Shaping a minibinder against the putative hydrolase F7888_07520

The surface this binder covers belongs to the putative metal-dependent hydrolase F7888_07520. It runs from a loop near the start of the chain, rich in charged and aromatic side chains, across to a short turn between strands and a patch of helices. The binder is a helical protein of 64 residues. Structures and binding effects here are all computed, not measured, and may be mistaken.

Target sequence: MDHRYPIGTFEFEGEITNGVINDWIDQIEELPKLLREAVKELNNEQLDTPYRSGGWTVRQVIHHISDSHMNAYVRFKLALTEENPVIKPYDEGKWAELSDYTMPIDLSLSLLEALHSRLTNLLRSLNIEDTKKTFIHPDSGEVSIGLNIGIYAWHGRHHLAHITSLIKHKGW

Starting binder: MVEEFLEAFARSGLTDGQAYRILQRARRAVIARMERNGDGDDEEDEELLDIVDDLMEALEHRMF

Folding the sequences together gives this model.
Amino acid sequence: MDHRYPIGTFEFEGEITNGVINDWIDQIEELPKLLREAVKELNNEQLDTPYRSGGWTVRQVIHHISDSHMNAYVRFKLALTEENPVIKPYDEGKWAELSDYTMPIDLSLSLLEALHSRLTNLLRSLNIEDTKKTFIHPDSGEVSIGLNIGIYAWHGRHHLAHITSLIKHKGW
Amino acid sequence: MVEEFLEAFARSGLTDGQAYRILQRARRAVIARMERNGDGDDEEDEELLDIVDDLMEALEHRMF
């Protein structure tokens, strides 16, 4: 079992078409329900189990998805409303050590449901030219809205697979 | 080791995206070799995969 990349890395080659974008948006829309279904029966001991040796706990992964996708949501809006804005990256490892990562997972599950509802409504309103608008990540450079949709479709499924792979391995 | 590679990437002028794409190719190559070696002697390849995955994860933290 590939614990680190159970669904592979994010890879995309070729033209970002409306069909590709719509498929990615559908994946983003489905994630909060899939995540809740995967974790709703887990108890606190299970939630506080690392998904791999040296990795985050299931609880930390869930809160991280919420933080990561909240940042992505802001980046989408900045790219749509400003000319190639520079975004501020964040230290996800340090965020995962803050006190709110110990809180009940329902807080982040509910946040993701509302956030993804607003996000997918916004993304579905875009034409193909809007998806070519960009923001600048200071460490990695220019990122298009279209590519960013694909990244976050993968990112949510990536972390969901960390959780479901652990559940399967443990026989929970 | 991960810090040393990240510093080397920065000094070399590679963007994080360029470094990530190189590592993706390396990762595919290691996996392809593991699949060809169906006899289960994968210890060296498993170590290489772990190293590549550590670097890719560190770059993802900087990129996403």

We begin with T15N/D16Y/E60D. The binder's Thr15 grazes target Ser140, Asp16 rests on target Asp139 and Ser140, and Glu60 hydrogen-bonds to target Tyr5. The trio is expected to enhance affinity and becomes the working design, our base for further changes and comparisons. Asn15 settles against Ser140, Tyr16 forms a backbone hydrogen bond with Asp139, and Asp60 keeps the bond to Tyr5, which binder Met56 now also engages. Removing an acid beside Asp139 may help, but the credit is shared.

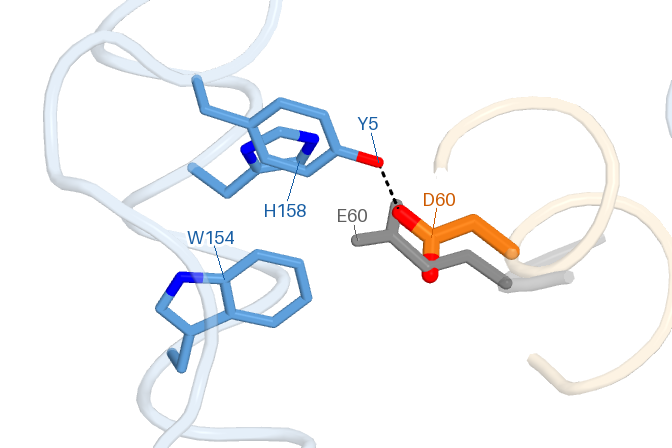
E60D near target Tyr5, Trp154 and His158, with the old side chain gray, the new one orange and target residues blue. The close-ups each come from a single predicted structure, whose polar contacts are dashed; a bond that most other predictions lack is treated as absent in the text.

Next comes F9L/R21K, at two binder positions with no lasting target contact. This design is predicted to bind more tightly, and we keep both changes. Neither new residue engages the target, although binder Tyr16 gains contact with target Ser140. The contacts offer little explanation.

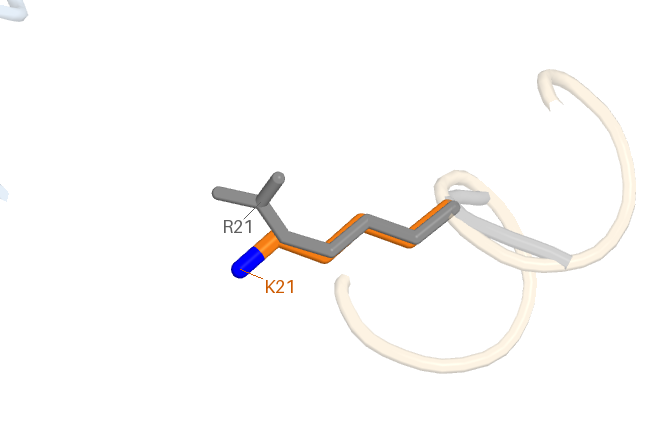
R21K, with no target residue close enough to draw.

H61L/F64Y alters the binder's far end, where His61 leans on target Trp56 and Phe64 lies against target Ile151 and Trp154. The modelled interface improves, and both changes stay. Leu61 touches target Trp56 and Glu92. Tyr64 retains the backbone bonds to target Ser68, Tyr90 and Tyr152 and extends its packing to Tyr152 and His155. Fuller coverage of this aromatic patch is a plausible reason.

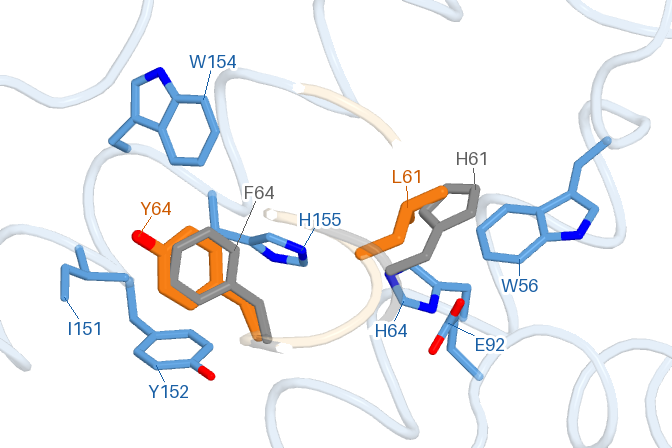
H61L/F64Y among target Trp56, Glu92, Ile151, Tyr152, Trp154 and His155.

In Y16H/Y20E/L49K, the binder's Tyr16 starts on target Asp139 and Ser140, Tyr20 skims target Tyr5, Thr9 and Trp154, and Leu49 has no regular partner. Affinity is expected to fall sharply, so we discard the set. His16 preserves the old contacts and Lys49 forms a salt bridge with target Asp2, but Glu20 finds no partner. A charge replacing that ring may be the cost.

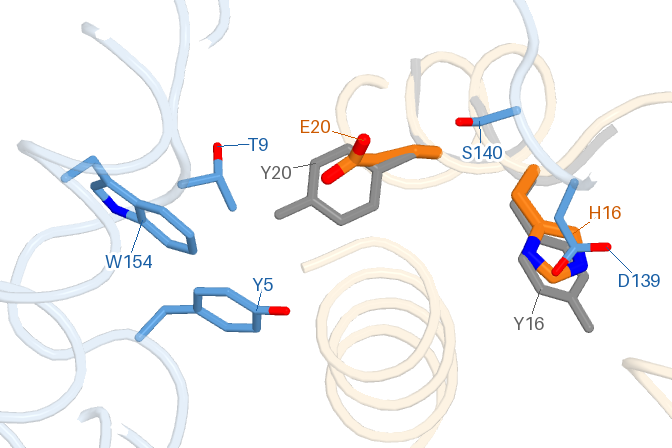
Y16H/Y20E with target Tyr5, Thr9, Asp139, Ser140 and Trp154.

Now take E57K/M63Y. Binder Glu57 forms salt bridges with target Arg4 and Arg52 and hydrogen bonds with Tyr5 and Tyr51, while binder Met63 touches target Arg75 and Ser140. The result is expected to be a much weaker binder, and no reliable pose emerges. Lysine between two arginines would turn attraction into repulsion, though M63Y may contribute.

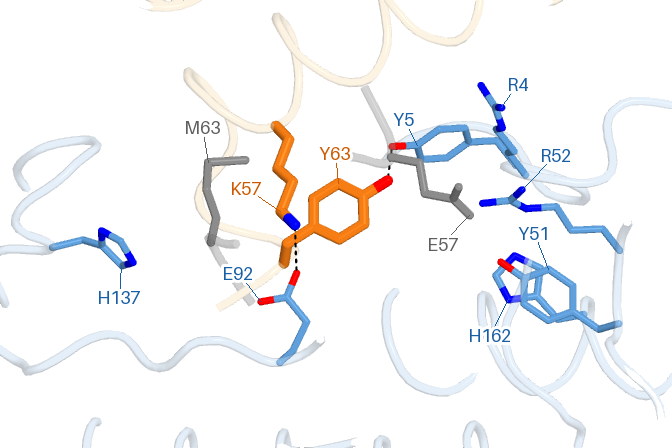
E57K/M63Y near target Arg4, Tyr51, Arg52 and His137.

R28H/L61Y replaces the binder's salt bridge to target Glu11 and its leucine on target Trp56 and Glu92. Predicted affinity is essentially unchanged, and the working design stands. His28 hydrogen-bonds to Glu11, while Tyr61 adds a bond to target Tyr51 and packing on His159. Those gains may offset the lost charge pair.

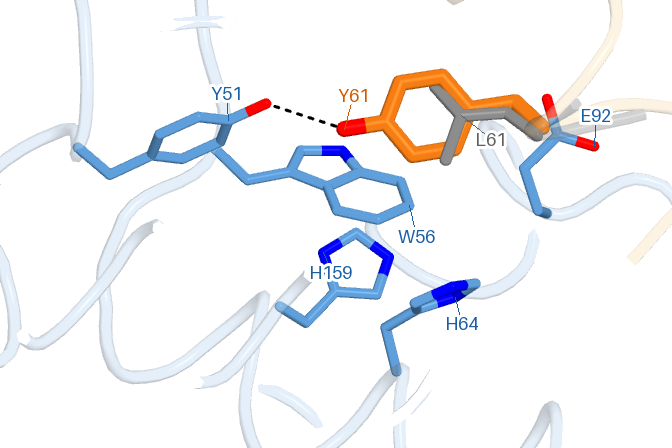
L61Y beside target Tyr51, Trp56, Glu92 and His159.

R27L changes only the binder arginine lying against target Tyr5. It is expected to reduce affinity and is dropped. Leu27 merely brushes target Asp2 and Thr9. Arginine's reach and charge probably suit a site with both an aromatic ring and an acid.

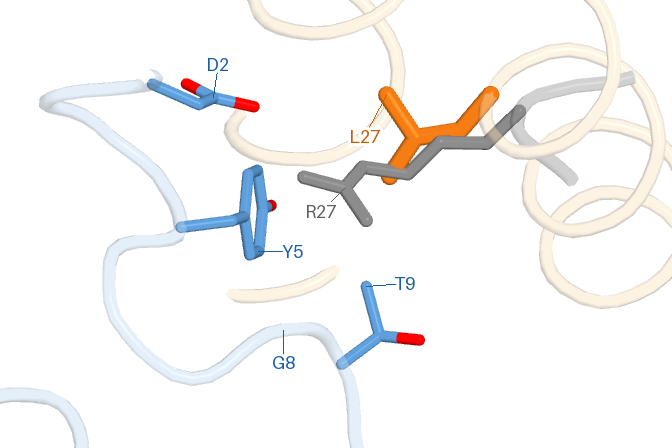
R27L near target Asp2, Tyr5 and Thr9.

M56F concerns binder Met56, which nestles against target Tyr5 and Thr9 and makes a backbone hydrogen bond with Tyr5. The modelled interface deteriorates severely, leaving no credible pose. A rigid ring is probably too bulky where the flexible methionine fits.

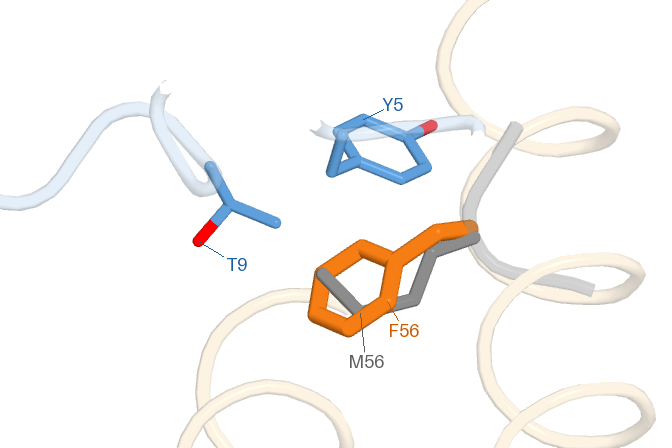
M56F beside target Tyr5 and Thr9.

Y16H/R27L/M56F combines changes at the binder's Tyr16, on target Asp139 and Ser140, and at Arg27 and Met56, both on target Tyr5. This design is predicted to bind far more weakly, with its placement uncertain. Phe56 alone could account for that, so we learn little about His16.

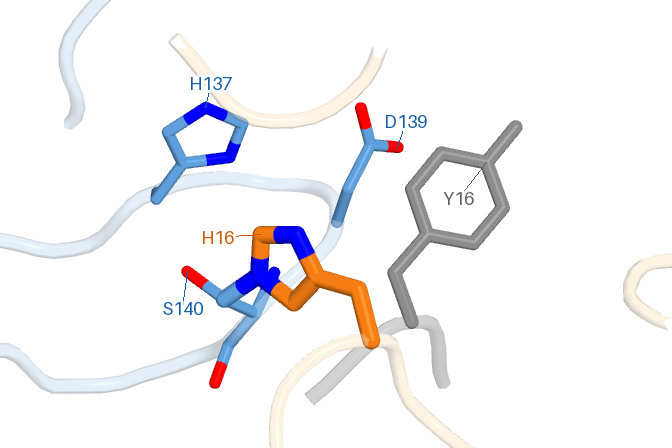
Y16H near target His137, Asp139 and Ser140.

With L49F/E57K, we change the binder's unengaged Leu49 and its Glu57, partner of target Arg4 and Arg52. A large loss of affinity is expected, and again the pose is unresolved. Both designs carrying Lys57 behave alike, pointing to the charge reversal.

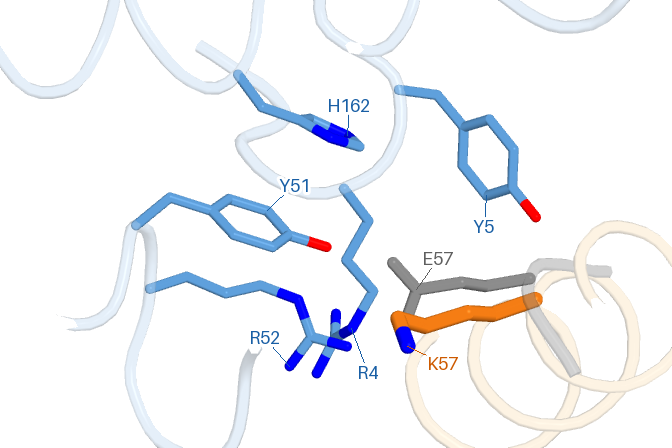
E57K among target Arg4, Tyr5, Tyr51 and Arg52.

D50E/M56F lengthens a binder acid that hardly reaches target Arg4 and replaces the methionine on target Tyr5 and Thr9. We expect a far weaker binder, with no dependable pose. The longer acid apparently cannot compensate for Phe56.

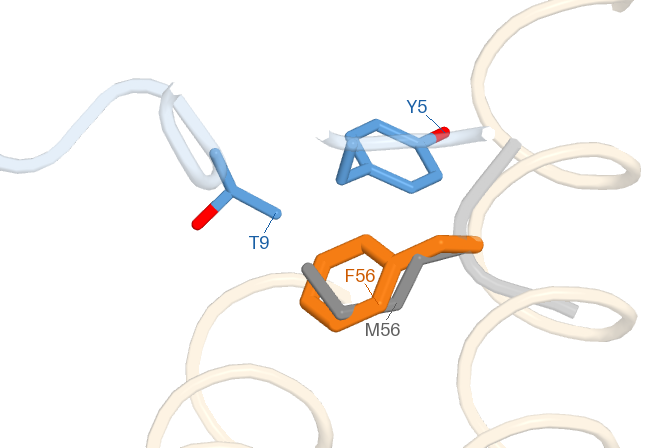
M56F with target Tyr5 and Thr9.

L49D/R62E puts acids at binder Leu49, which has no stable contact, and Arg62, which grazes target Glu92 and His137. Predicted binding is much weaker, and the complex has no trustworthy arrangement. The new charges may be repelled by target Asp2 and Glu92, respectively.

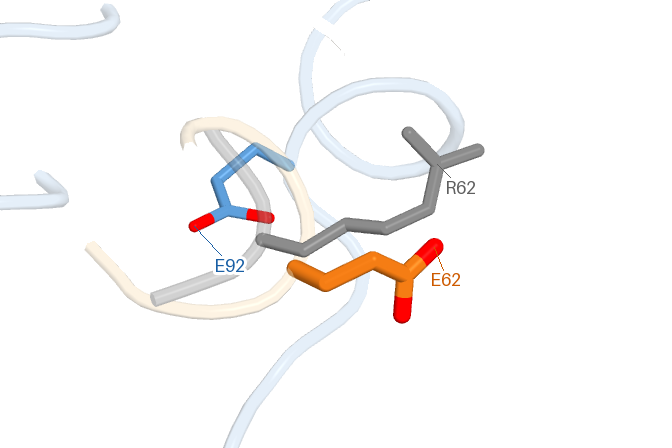
R62E near target Glu92.

G17S/D60S involves binder Gly17, just touching target Asp139 and Ser140, and binder Asp60, hydrogen-bonded to target Tyr5. The modelled interface deteriorates markedly. Ser17 contacts Ser140, but Ser60 loses the bond to Tyr5, as does the backbone of binder Met56. Serine may be too short to substitute for the acid, though crowding at position 17 is also possible.

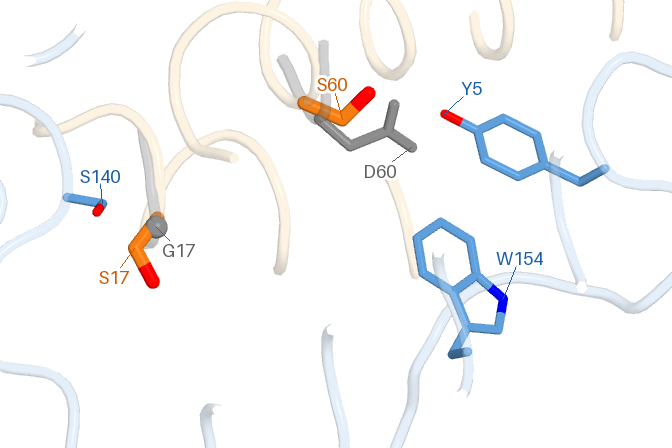
G17S/D60S with target Tyr5, Ser140 and Trp154.

In Y20F/Q24F, the binder's Tyr20 has only glancing contacts, whereas Gln24 hydrogen-bonds to target Thr9 and the backbone of Phe10. The pair is expected to reduce affinity greatly. Phe20 rests on target Thr9 and Phe24 on Glu11, but both hydrogen bonds vanish, along with binder Arg28's salt bridge to Glu11. Nonpolar packing seems a poor exchange for these polar links.

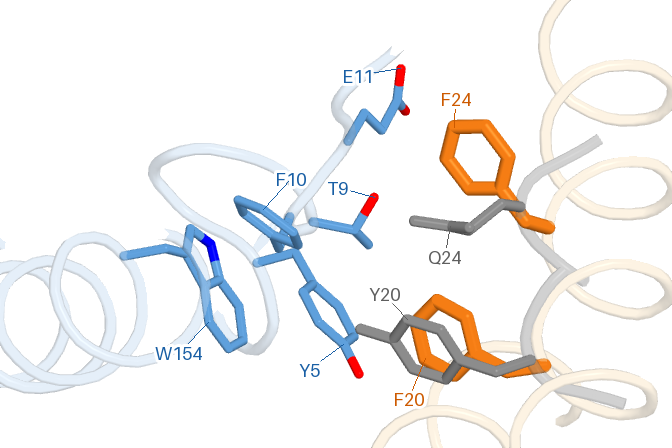
Y20F/Q24F near target Thr9, Phe10 and Glu11.

Y16R/Q24F changes the binder's ring on target Asp139 and Ser140 and its glutamine bonded to target Thr9 and Phe10. This design is predicted to bind much more weakly and has no convincing pose. Suspicion again falls on losing the glutamine's amide, although Q24F is never tested alone.

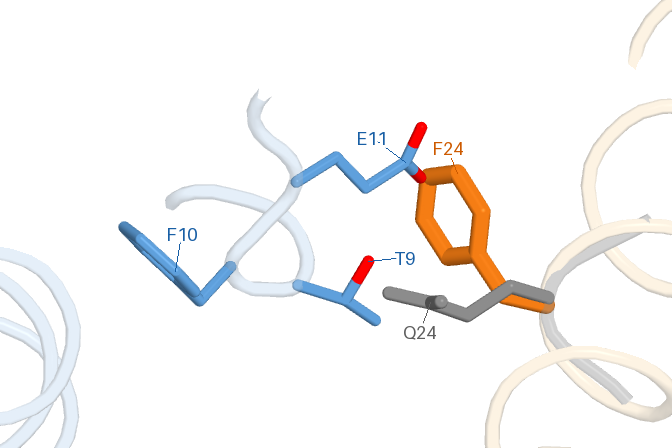
Q24F, laid onto the earlier design's pose, beside target Thr9, Phe10 and Glu11.

L49K/M56L revisits the binder's free Leu49 and its Met56 on target Tyr5 and Thr9. This is expected to be a stronger binder, and it becomes the working design. Lys49 pairs with target Asp2, while Leu56 keeps both the packing and the backbone bond at Tyr5. Leucine seems to fit where phenylalanine does not. Lys49 made the same bridge in Y16H/Y20E/L49K, suggesting that its companions caused that predicted loss.

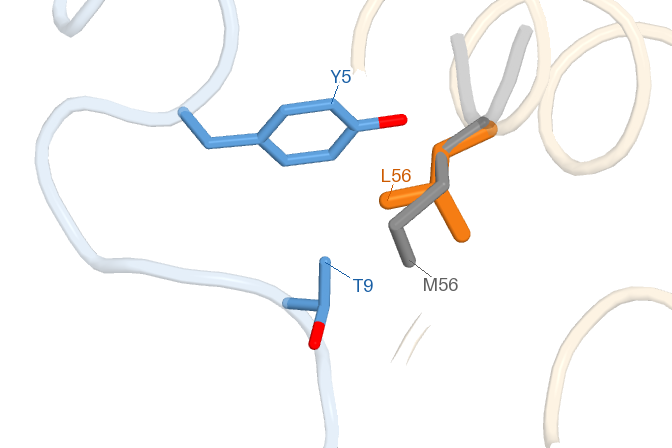
M56L beside target Tyr5 and Thr9.

D53L replaces a binder acid lying against target Arg4 and Tyr5. Predicted affinity drops steeply, and we keep the aspartate. Leu53 adds contact with target Asp2, and binder Asp50 picks up target Arg4, but the salt bridges from binder Lys49 to Asp2 and Glu57 to Arg4 disappear. The aspartate probably helps organize this charged network.

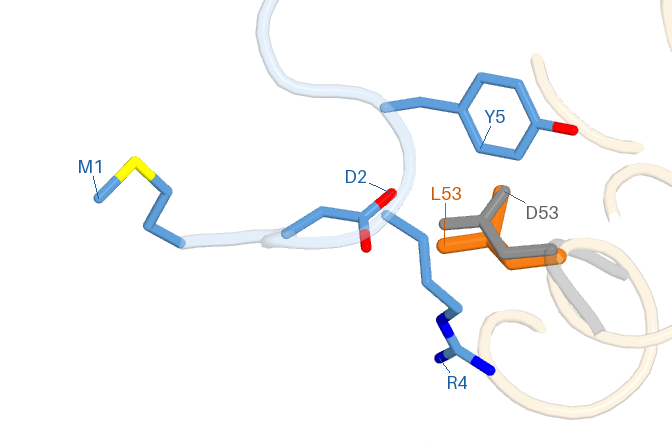
D53L with target Met1, Asp2, Arg4 and Tyr5.

Y20M/L61V exchanges binder Tyr20, now on target Thr9, and binder Leu61, on target Trp56 and Glu92. The design is predicted to bind more weakly and is set aside. Met20 makes no lasting contact, and Val61 no longer reaches Trp56. Lost packing at either site could be responsible.

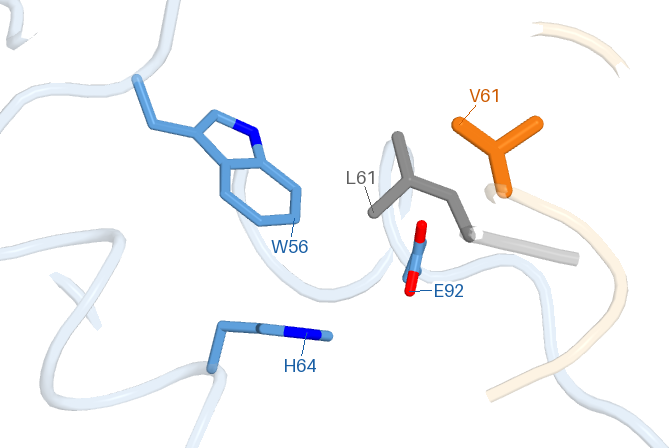
L61V near target Trp56, His64 and Glu92.

D54E lengthens a binder acid that forms a salt bridge with target Arg4. The change is expected to enhance affinity, and we adopt it. Glu54 lies against Arg4 without that bridge, while binder Glu57 gains packing on target Tyr5. The neighborhood may settle better, but the contacts do not fully explain the gain.

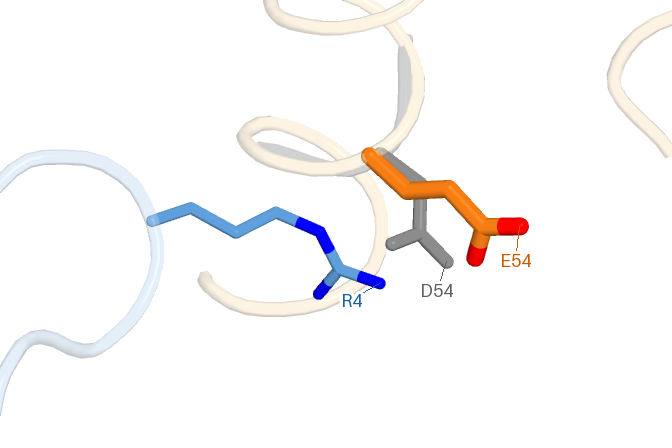
D54E beside target Arg4.

That gives the best design overall, carrying F9L/T15N/D16Y/R21K/L49K/D54E/M56L/E60D/H61L/F64Y. It is predicted to bind far more tightly than the starting binder, with a confidently modelled interface.

Final binder: MVEEFLEALARSGLNYGQAYKILQRARRAVIARMERNGDGDDEEDEELKDIVDELLEALDLRMY

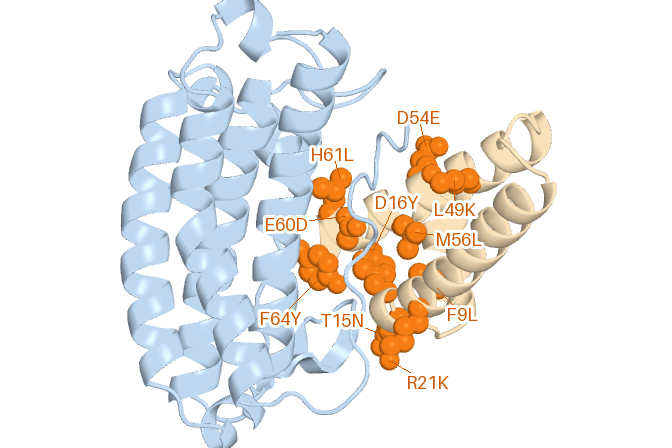
The final complex, with the target pale blue, the binder pale orange and side chains that differ from the start as orange spheres.

So what does this target want? Around its Arg4, Tyr5 and Arg52, the predictions favor binder acids: Asp53, Glu54, Glu57 and Asp60. They favor a medium-sized nonpolar residue at binder position 56, against target Tyr5, and positive partners for target Asp2 in Arg27 and Lys49. Binder Gln24 supplies hydrogen bonds to target Thr9 and Phe10, with Tyr20 packing alongside.

Elsewhere, the favored design places binder Tyr16 by target Asp139 and Ser140, Leu61 against target Trp56, and Tyr64 in the patch formed by target Ile151, Tyr152 and Trp154. The clearest predicted penalties come from phenylalanine at binder position 56 and leucine at 53 or 27. With less certainty, since they come with other changes, the predictions also discourage lysine at 57, phenylalanine at 24, acids at 20, 49 or 62, and side chains as short as serine at 60 or valine at 61.